# Side-chain swaps in a minibinder against a bacterial nucleotidyltransferase domain

The surface covered by the binder lay across several loops, strands and helices of the target, a bacterial nucleotidyltransferase domain-containing protein. It combined a cluster of aspartates, exposed tryptophan and methionine side chains, and a loop offering backbone hydrogen bonds. The 77-residue minibinder met it mainly through its fourth helix. All structures and effects on binding described here were predicted by computer, and none was measured at the bench.

Target sequence: MTPQTAIDTAVSQVVASSHPSRIIMFGSRAQGTETADSDLDILVIERHISSKVKEMVRLRQAVGNIGMAVDIMVASEKEVEEWGSLPGTALYWAIREGKVLYEAPH

Starting binder: SEEERIRRMLREARESSVDLERKVEVQMKYFPDDPDVRRLYEAVKAGTIEEGLAYNRAPYIVYKYKRRLREIERERQ

Computed backbone of the complex, before any changes:
Amino acid sequence: MTPQTAIDTAVSQVVASSHPSRIIMFGSRAQGTETADSDLDILVIERHISSKVKEMVRLRQAVGNIGMAVDIMVASEKEVEEWGSLPGTALYWAIREGKVLYEAPH
Amino acid sequence: SEEERIRRMLREARESSVDLERKVEVQMKYFPDDPDVRRLYEAVKAGTIEEGLAYNRAPYIVYKYKRRLREIERERQ
């Protein structure tokens, strides 16, 4: 499985398993500095999240084994508004430097 | 080496991925002198940080060290 095919699979599985408003890739793969061993770092933004831990586990299971390590963050739209401009958070990094892989229709 | 220490921290932190207290313990184990690491560790242990925010600061520390690892690799090229 090529890296791009693996990324596309992860996005498809997340979309099939949730109702994300956005999926953002960040980290080395978004910056073009990745190696073959680099993680896939993705932020999944949803309108509402009842349990962050349960949602992270559920989405990681939904992505499954795609031949690379996957780190999934989840955030609600409210959390993005509250902490998305706060330096020293992964939300700040993901929004500022990430690549949008999926955005839901209006 | 710094490189090996970062790599060990990243592997061990991944193994504890959703357990916030374990994750901050791993980060503290490997980089106790980093102010970001110490502040997060203390706030999580004291229960003075909102959980959602802690789940955003811990991955930032991971990505900071992933960046440092890449700097080390470039310096060796």

Each round made one or more swaps in the binder, starting from the running best, and was compared with that design.

## 1. Arg14→Lys/Leu53→Ile

With Arg14→Lys/Leu53→Ile, computed binding went down sharply. Arg14, in the binder's first helix, had formed salt bridges with the target's Asp39 and Asp71, while Leu53, in the fourth, rested against the target's Trp83. The variant could not be placed reliably on the target. Lysine keeps the charge but lacks arginine's broad hydrogen-bonding group, and isoleucine branches closer to the backbone, so either might have spoiled the fit.

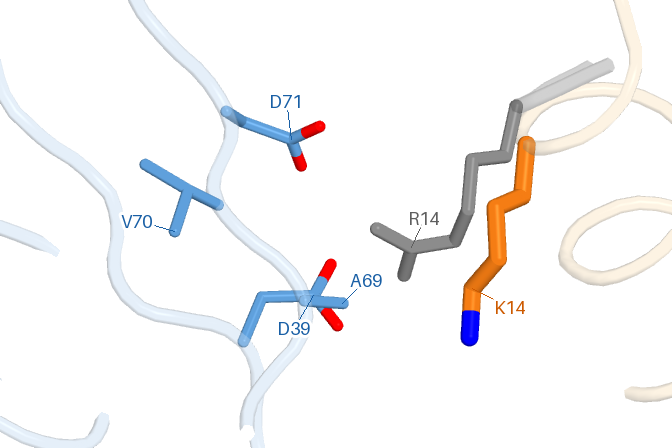
Arg14→Lys, laid onto the earlier pose near Asp39 and Asp71, with the old side chain gray, the new one orange and target residues blue. Throughout, dashed lines are the polar contacts of just the one model drawn; the text follows the consensus of the predictions, so the two can differ.

## 2. Glu50→His/Leu53→Met

The modelled interface deteriorated severely after Glu50→His/Leu53→Met. Both original residues had touched the target's Trp83, and Glu50, in a binder loop, also lay near the like-charged Glu82 of the target. Histidine removed that negative charge and methionine kept position 53 hydrophobic, yet no dependable binding mode emerged. The old contacts did not reveal which swap was responsible.

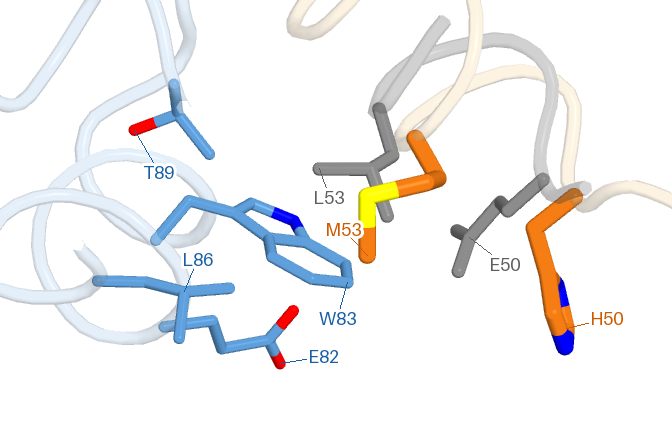
Glu50→His/Leu53→Met beside the target's Glu82, Trp83 and Leu86.

## 3. Glu50→Val/Arg57→Ile/Lys66→Met

Glu50→Val/Arg57→Ile/Lys66→Met sent computed binding far down. From the fourth helix, Arg57 had hydrogen-bonded to the target backbone at Pro87 and Gly88, and Lys66 had paired with the target's Asp39, Asp41 and Asp71. Hydrophobic side chains can supply neither interaction, which may explain why the binder's position became uncertain, although the loop swap beside the target's Trp83 could also have contributed.

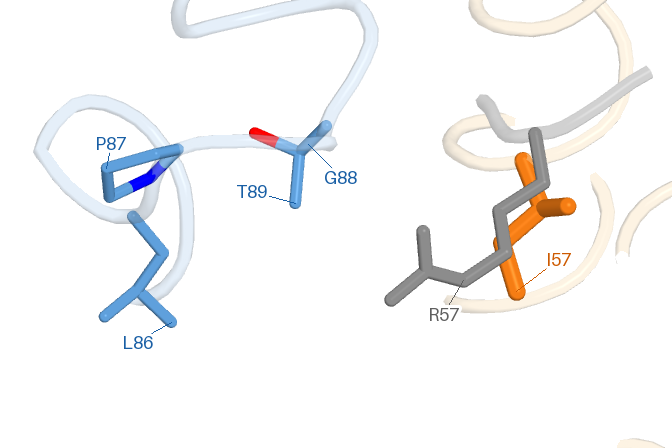
Arg57→Ile next to the target's Pro87, Gly88 and Thr89.

## 4. Tyr55→Ala/Asn56→Pro

Under Tyr55→Ala/Asn56→Pro, the modelled interface deteriorated greatly. These neighbours in the fourth helix had faced different patches of the target: Tyr55 covered Lys52, Val53 and Met56, while Asn56 met Thr89 and Leu91 and shared a backbone hydrogen bond with Ala90. Alanine removed the ring, and proline, which has no amide hydrogen, tends to distort helices. Either could account for the absence of a credible complex.

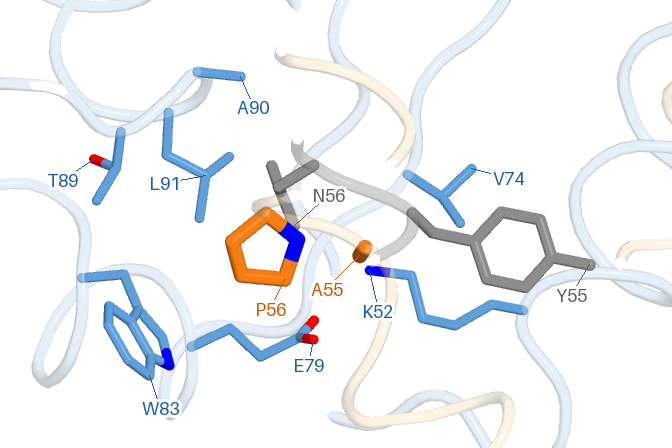
Tyr55→Ala/Asn56→Pro near the target's Lys52, Thr89, Ala90 and Leu91.

## 5. Glu50→Asp/Gly52→Arg

Glu50→Asp/Gly52→Arg raised computed binding. The shorter Asp50 kept contact with the target's Trp83 without the close approach to its Glu82. In the fourth helix, where Gly52 had only grazed the surface, arginine lay against the target's Glu79 and Trp83 and formed a salt bridge with Glu82. Better charge matching was a plausible cause, though the two contributions could not be separated. Both swaps entered the running best.

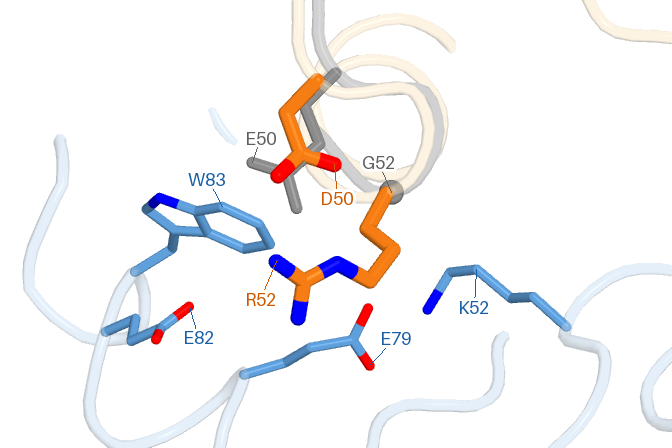
Glu50→Asp/Gly52→Arg facing the target's Glu79, Glu82 and Trp83.

## 6. Asp50→Met/Leu53→Gly

After Asp50→Met/Leu53→Gly, computed binding went down steeply. Both positions had bordered the target's Trp83, and the variant had no trustworthy pose. Glycine removes the side chain and favors helices poorly, making it a reasonable suspect, but the effect of methionine in the loop remained unknown.

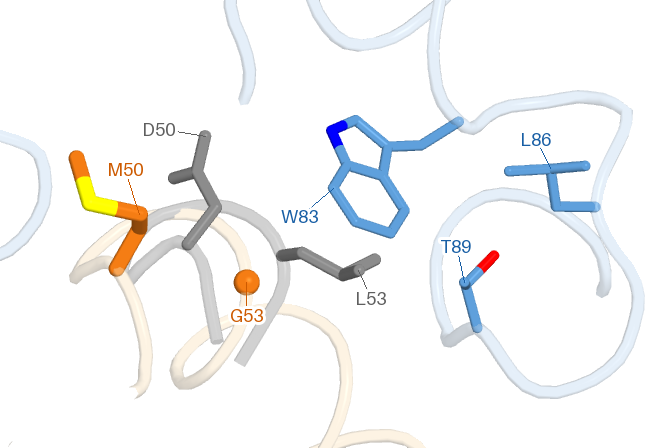
Asp50→Met/Leu53→Gly around the target's Trp83, Leu86 and Thr89.

## 7. Leu53→Gln

Leu53→Gln alone made the modelled interface deteriorate drastically. A polar amide replaced the hydrocarbon that had leaned on the target's Trp83, and the binder no longer docked convincingly. This position probably needed a nonpolar side chain. Leucine's shape may have mattered too, since the variants carrying isoleucine or methionine had also fared badly, albeit alongside other swaps.

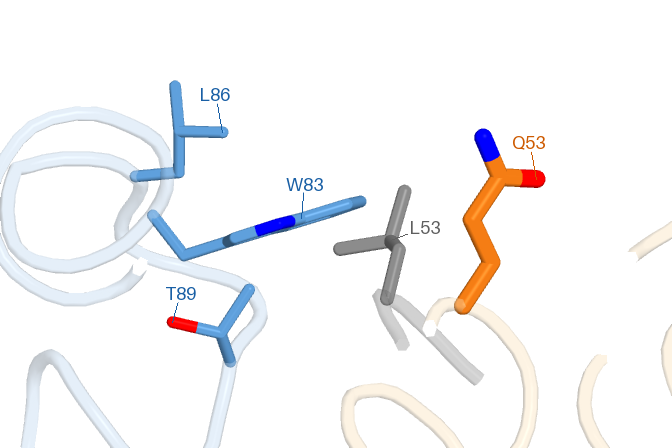
Leu53→Gln beside the target's Trp83, Leu86 and Thr89.

## 8. Arg52→Met/Arg57→Ser/Tyr60→Met

Computed binding went down heavily with Arg52→Met/Arg57→Ser/Tyr60→Met. Along the fourth helix, Arg52 had paired with the target's Glu82, Arg57 had hydrogen-bonded to the backbone of its Gly88, and Tyr60 had covered its loop from Gly88 into Ala90. Two charges and an aromatic ring disappeared together, so the loss of a reliable pose could not be traced to one of them.

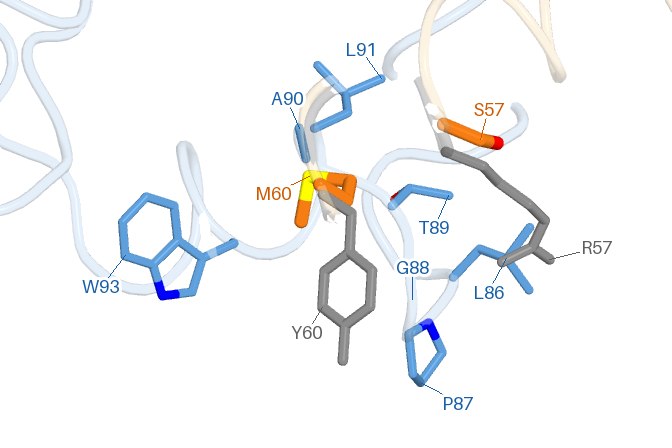
Arg57→Ser/Tyr60→Met, laid onto the earlier pose near the target's Gly88, Thr89, Ala90 and Trp93.

## 9. Arg52→His/Tyr60→His/Lys66→Ala

Arg52→His/Tyr60→His/Lys66→Ala brought a large deterioration of the modelled interface. Histidine is shorter than arginine and mostly neutral, a poor substitute opposite the target's Glu82, and it offers a smaller ring than Tyr60 had presented to the target's Thr89 and Ala90. Alanine could not replace the salt bridges from Lys66 to the aspartate cluster. Any of these changes might have left the binder's placement unresolved.

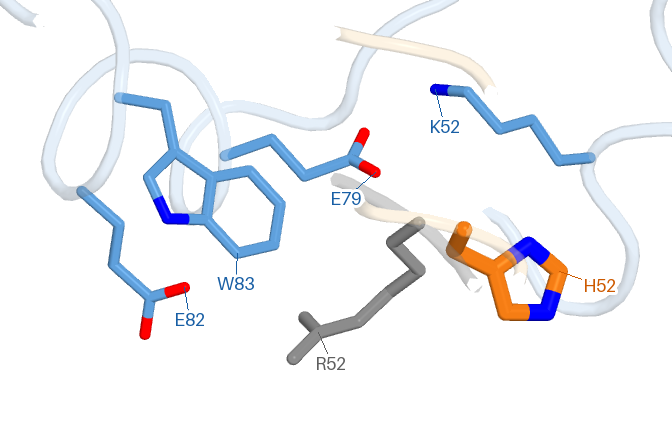
Arg52→His, laid onto the earlier pose near the target's Glu79, Glu82 and Trp83.

## 10. Val18→Leu/Asn56→Asp

Following Val18→Leu/Asn56→Asp, computed binding went down by a wide margin. Val18, in a binder loop, had touched the target's Val53, and Asn56 had sat against the target's Thr89 and Leu91. No convincing complex was predicted. Aspartate may have been costly in this partly hydrophobic site near the target's Glu79, but crowding by the larger leucine could not be excluded.

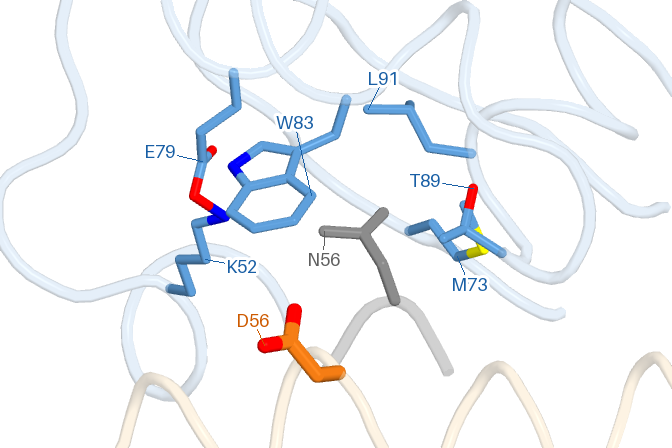
Asn56→Asp among the target's Met73, Glu79, Trp83 and Leu91.

## 11. Arg52→Gln/Tyr60→His/Tyr63→Phe

The modelled interface deteriorated markedly on Arg52→Gln/Tyr60→His/Tyr63→Phe. Tyr63, also in the fourth helix, had contacted the target's Phe26, Asp41, Ala90 and Trp93. Phenylalanine removed its hydroxyl, glutamine removed the charge facing the target's Glu82, and histidine again shrank the ring at position 60. The variant's pose was too uncertain to show which loss mattered.

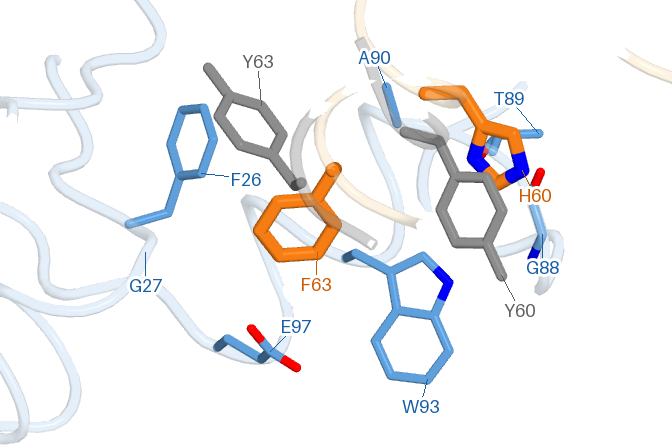
Tyr60→His/Tyr63→Phe near the target's Phe26, Ala90, Trp93 and Glu97.

## 12. Asn56→Phe

With Asn56→Phe, computed binding went up strongly. Phenylalanine retained asparagine's contacts with the target's Thr89 and Leu91 and the backbone hydrogen bond to Ala90, while also reaching the target's Lys52, Met73, Val74, Ala75, Glu79 and Trp83. The binder's Arg52 also gained contact with the target's Lys52. The ring appeared to fill a largely hydrophobic pocket that asparagine had left partly empty, a reading consistent with the poor results of the proline and aspartate variants. The design became the running best.

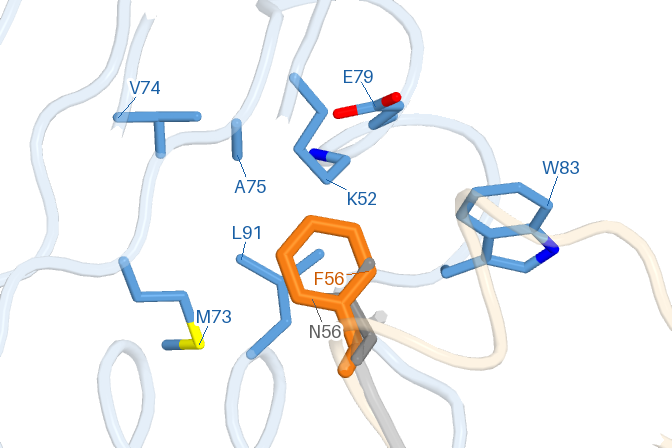
Asn56→Phe surrounded by the target's Met73, Val74, Ala75, Trp83 and Leu91.

## 13. Pro35→Glu/Arg52→Gly/Pro59→Glu

The modelled interface improved with Pro35→Glu/Arg52→Gly/Pro59→Glu. Position 35, in the binder's third helix, made no lasting target contact before or after. Arg52 had by now lost its salt bridge and lay against the target's Lys52 and Trp83, whereas glycine only brushed Glu79 and Trp83. In the fourth helix, Pro59 had touched the target's Ala90, and glutamate instead met its Met73.

The binder's Tyr55 also exchanged contact with the target's Val53 for Met73, and Arg57 lost contact with the target's Thr89. Removing a helical proline, or a positive charge beside the target's lysine, might have helped, but neither was tested alone. All three swaps were carried forward.

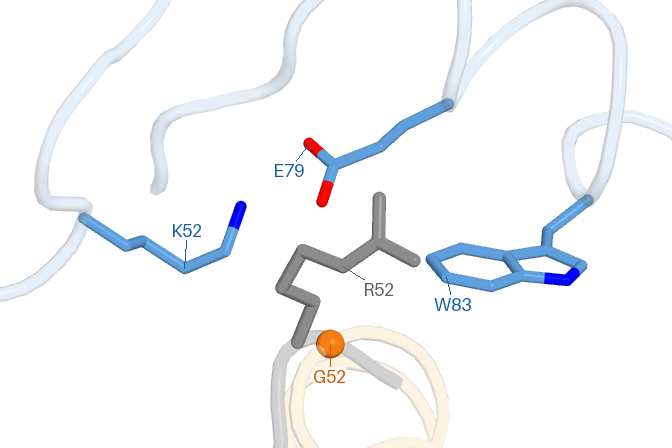
Arg52→Gly beside the target's Lys52, Glu79 and Trp83.

## 14. Tyr60→Thr/Arg70→Gln

Tyr60→Thr/Arg70→Gln drove computed binding far down. Threonine kept contact with the target's Thr89 and Ala90 and hydrogen-bonded to the Ala90 backbone, but lost tyrosine's reach to Gly88 and Trp93. Farther along the helix, Gln70 hydrogen-bonded to the target's Ser28, which arginine had scarcely touched. The binder's Tyr55 gained a hydrogen bond to the target's Val74 backbone but left its Met56. The new hydrogen bonds apparently did not compensate for the lost nonpolar contact.

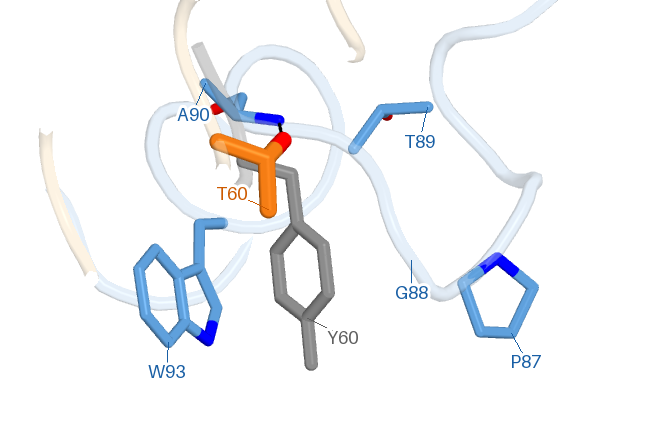
Tyr60→Thr against the target's Gly88, Thr89, Ala90 and Trp93.

## 15. Gly52→Met

Computed binding went down with Gly52→Met. Methionine lay against the target's Lys52 and Trp83, adding contact where glycine had made almost none. Phe56 already touched both residues, so a long side chain here may have crowded its pocket. That would fit arginine having appeared in an improved design before Phe56 arrived and been dispensable afterwards.

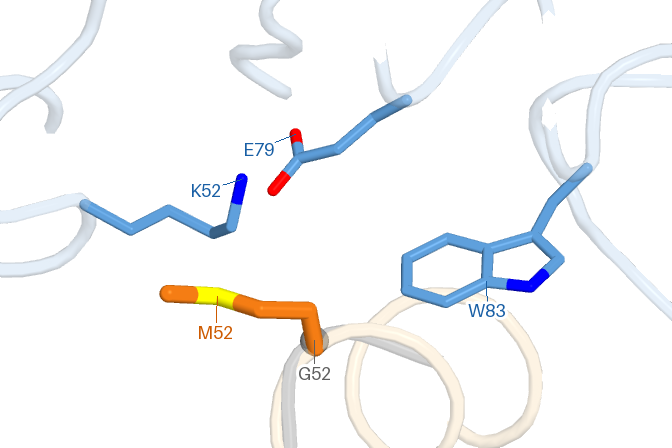
Gly52→Met near the target's Lys52, Glu79 and Trp83.

## 16. Arg70→Asn

Arg70→Asn left computed binding essentially unchanged. Both side chains merely skimmed the target's Ser28 and Thr33, and a new hydrogen bond from the binder's Tyr55 to the target's Val74 backbone brought no evident benefit. The swap was not kept. This tolerance suggested that Tyr60→Thr had caused the loss in round 14, although glutamine itself was never tested alone.

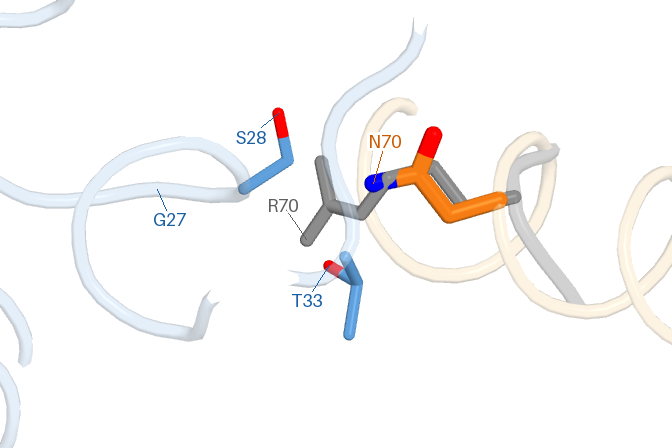
Arg70→Asn beside the target's Gly27, Ser28 and Thr33.

## 17. Glu59→Leu

The modelled interface deteriorated after Glu59→Leu. Leucine touched the target's Met73, as glutamate had, so the local contacts did not explain the decline. Elsewhere, the binder's Leu53, Arg57 and Tyr63 gained contacts with the target's Leu86, Thr89 and Ala90 respectively, but Tyr63 lost its hydrogen bond to the target's Glu97. A small, unfavorable shift of the helix was one possible reading.

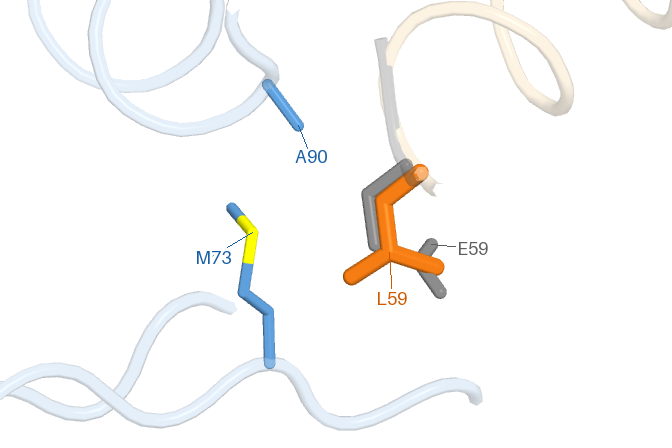
Glu59→Leu next to the target's Met73 and Ala90.

## 18. Glu59→Arg/Tyr63→Phe

Glu59→Arg/Tyr63→Phe lowered computed binding. Arg59 stayed against the target's Met73 and formed a salt bridge with its Asp71, but the binder's Arg14 lost its own bridge to that aspartate, suggesting competition. Phe63 kept the target's Phe26 and gained Asp41 and Ala90, while losing Trp93 and the hydrogen bond to Glu97. Either exchange could have been responsible, and the running best stood.

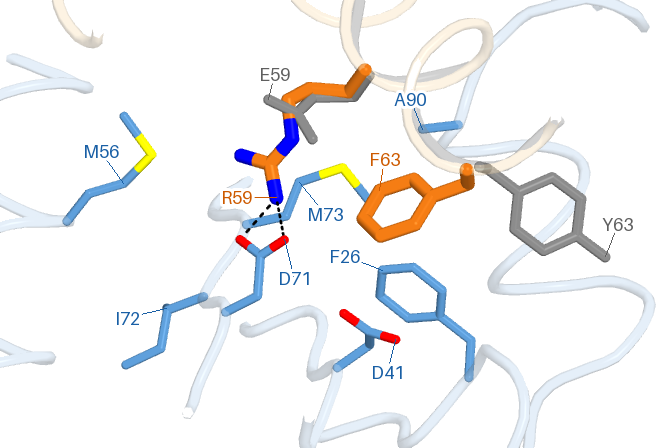
Glu59→Arg/Tyr63→Phe near the target's Phe26, Asp41, Asp71 and Met73.

## What the target favors

The best design overall came from round 13. It differed from the start by Pro35→Glu/Glu50→Asp/Asn56→Phe/Pro59→Glu, with position 52 restored to glycine. Its interface was predicted with confidence, and its computed binding was far higher.

Final binder: SEEERIRRMLREARESSVDLERKVEVQMKYFPDDEDVRRLYEAVKAGTIDEGLAYFRAEYIVYKYKRRLREIERERQ

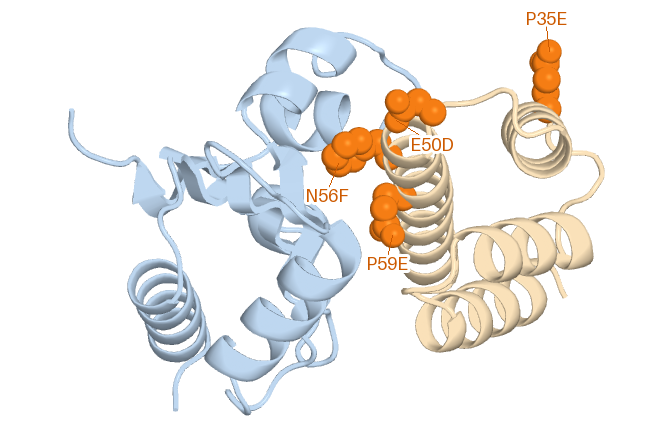
The final complex, with the target pale blue, the binder pale orange and the side chains that differ from the start as orange spheres.

The predictions most clearly favored an aromatic ring at binder position 56, filling the target pocket lined by Met73, Ala75, Trp83 and Leu91, and leucine at position 53 against the target's Trp83. With Phe56 present, they preferred glycine to methionine at 52, and glutamate to leucine at 59. Position 70 accepted asparagine as readily as arginine.

Less directly, since the evidence came from combined swaps, they favored keeping Tyr55 over the target's Met56 and Met73, Tyr60 and Tyr63 around its Trp93, and Asp50 beside its Trp83. The same held for the positive side chains of Arg14 and Lys66 at the target's aspartate cluster and Arg57 at its Gly88 backbone. Arg67 paired with the target's Glu97 but was never varied.

The changes to avoid, on these predictions, were a polar residue at 53, added bulk beside Phe56 and, more tentatively, smaller side chains at 55 or 60, proline or aspartate at 56, and loss of the charges facing the aspartates. Extra contacts alone did not reliably improve the modelled interface.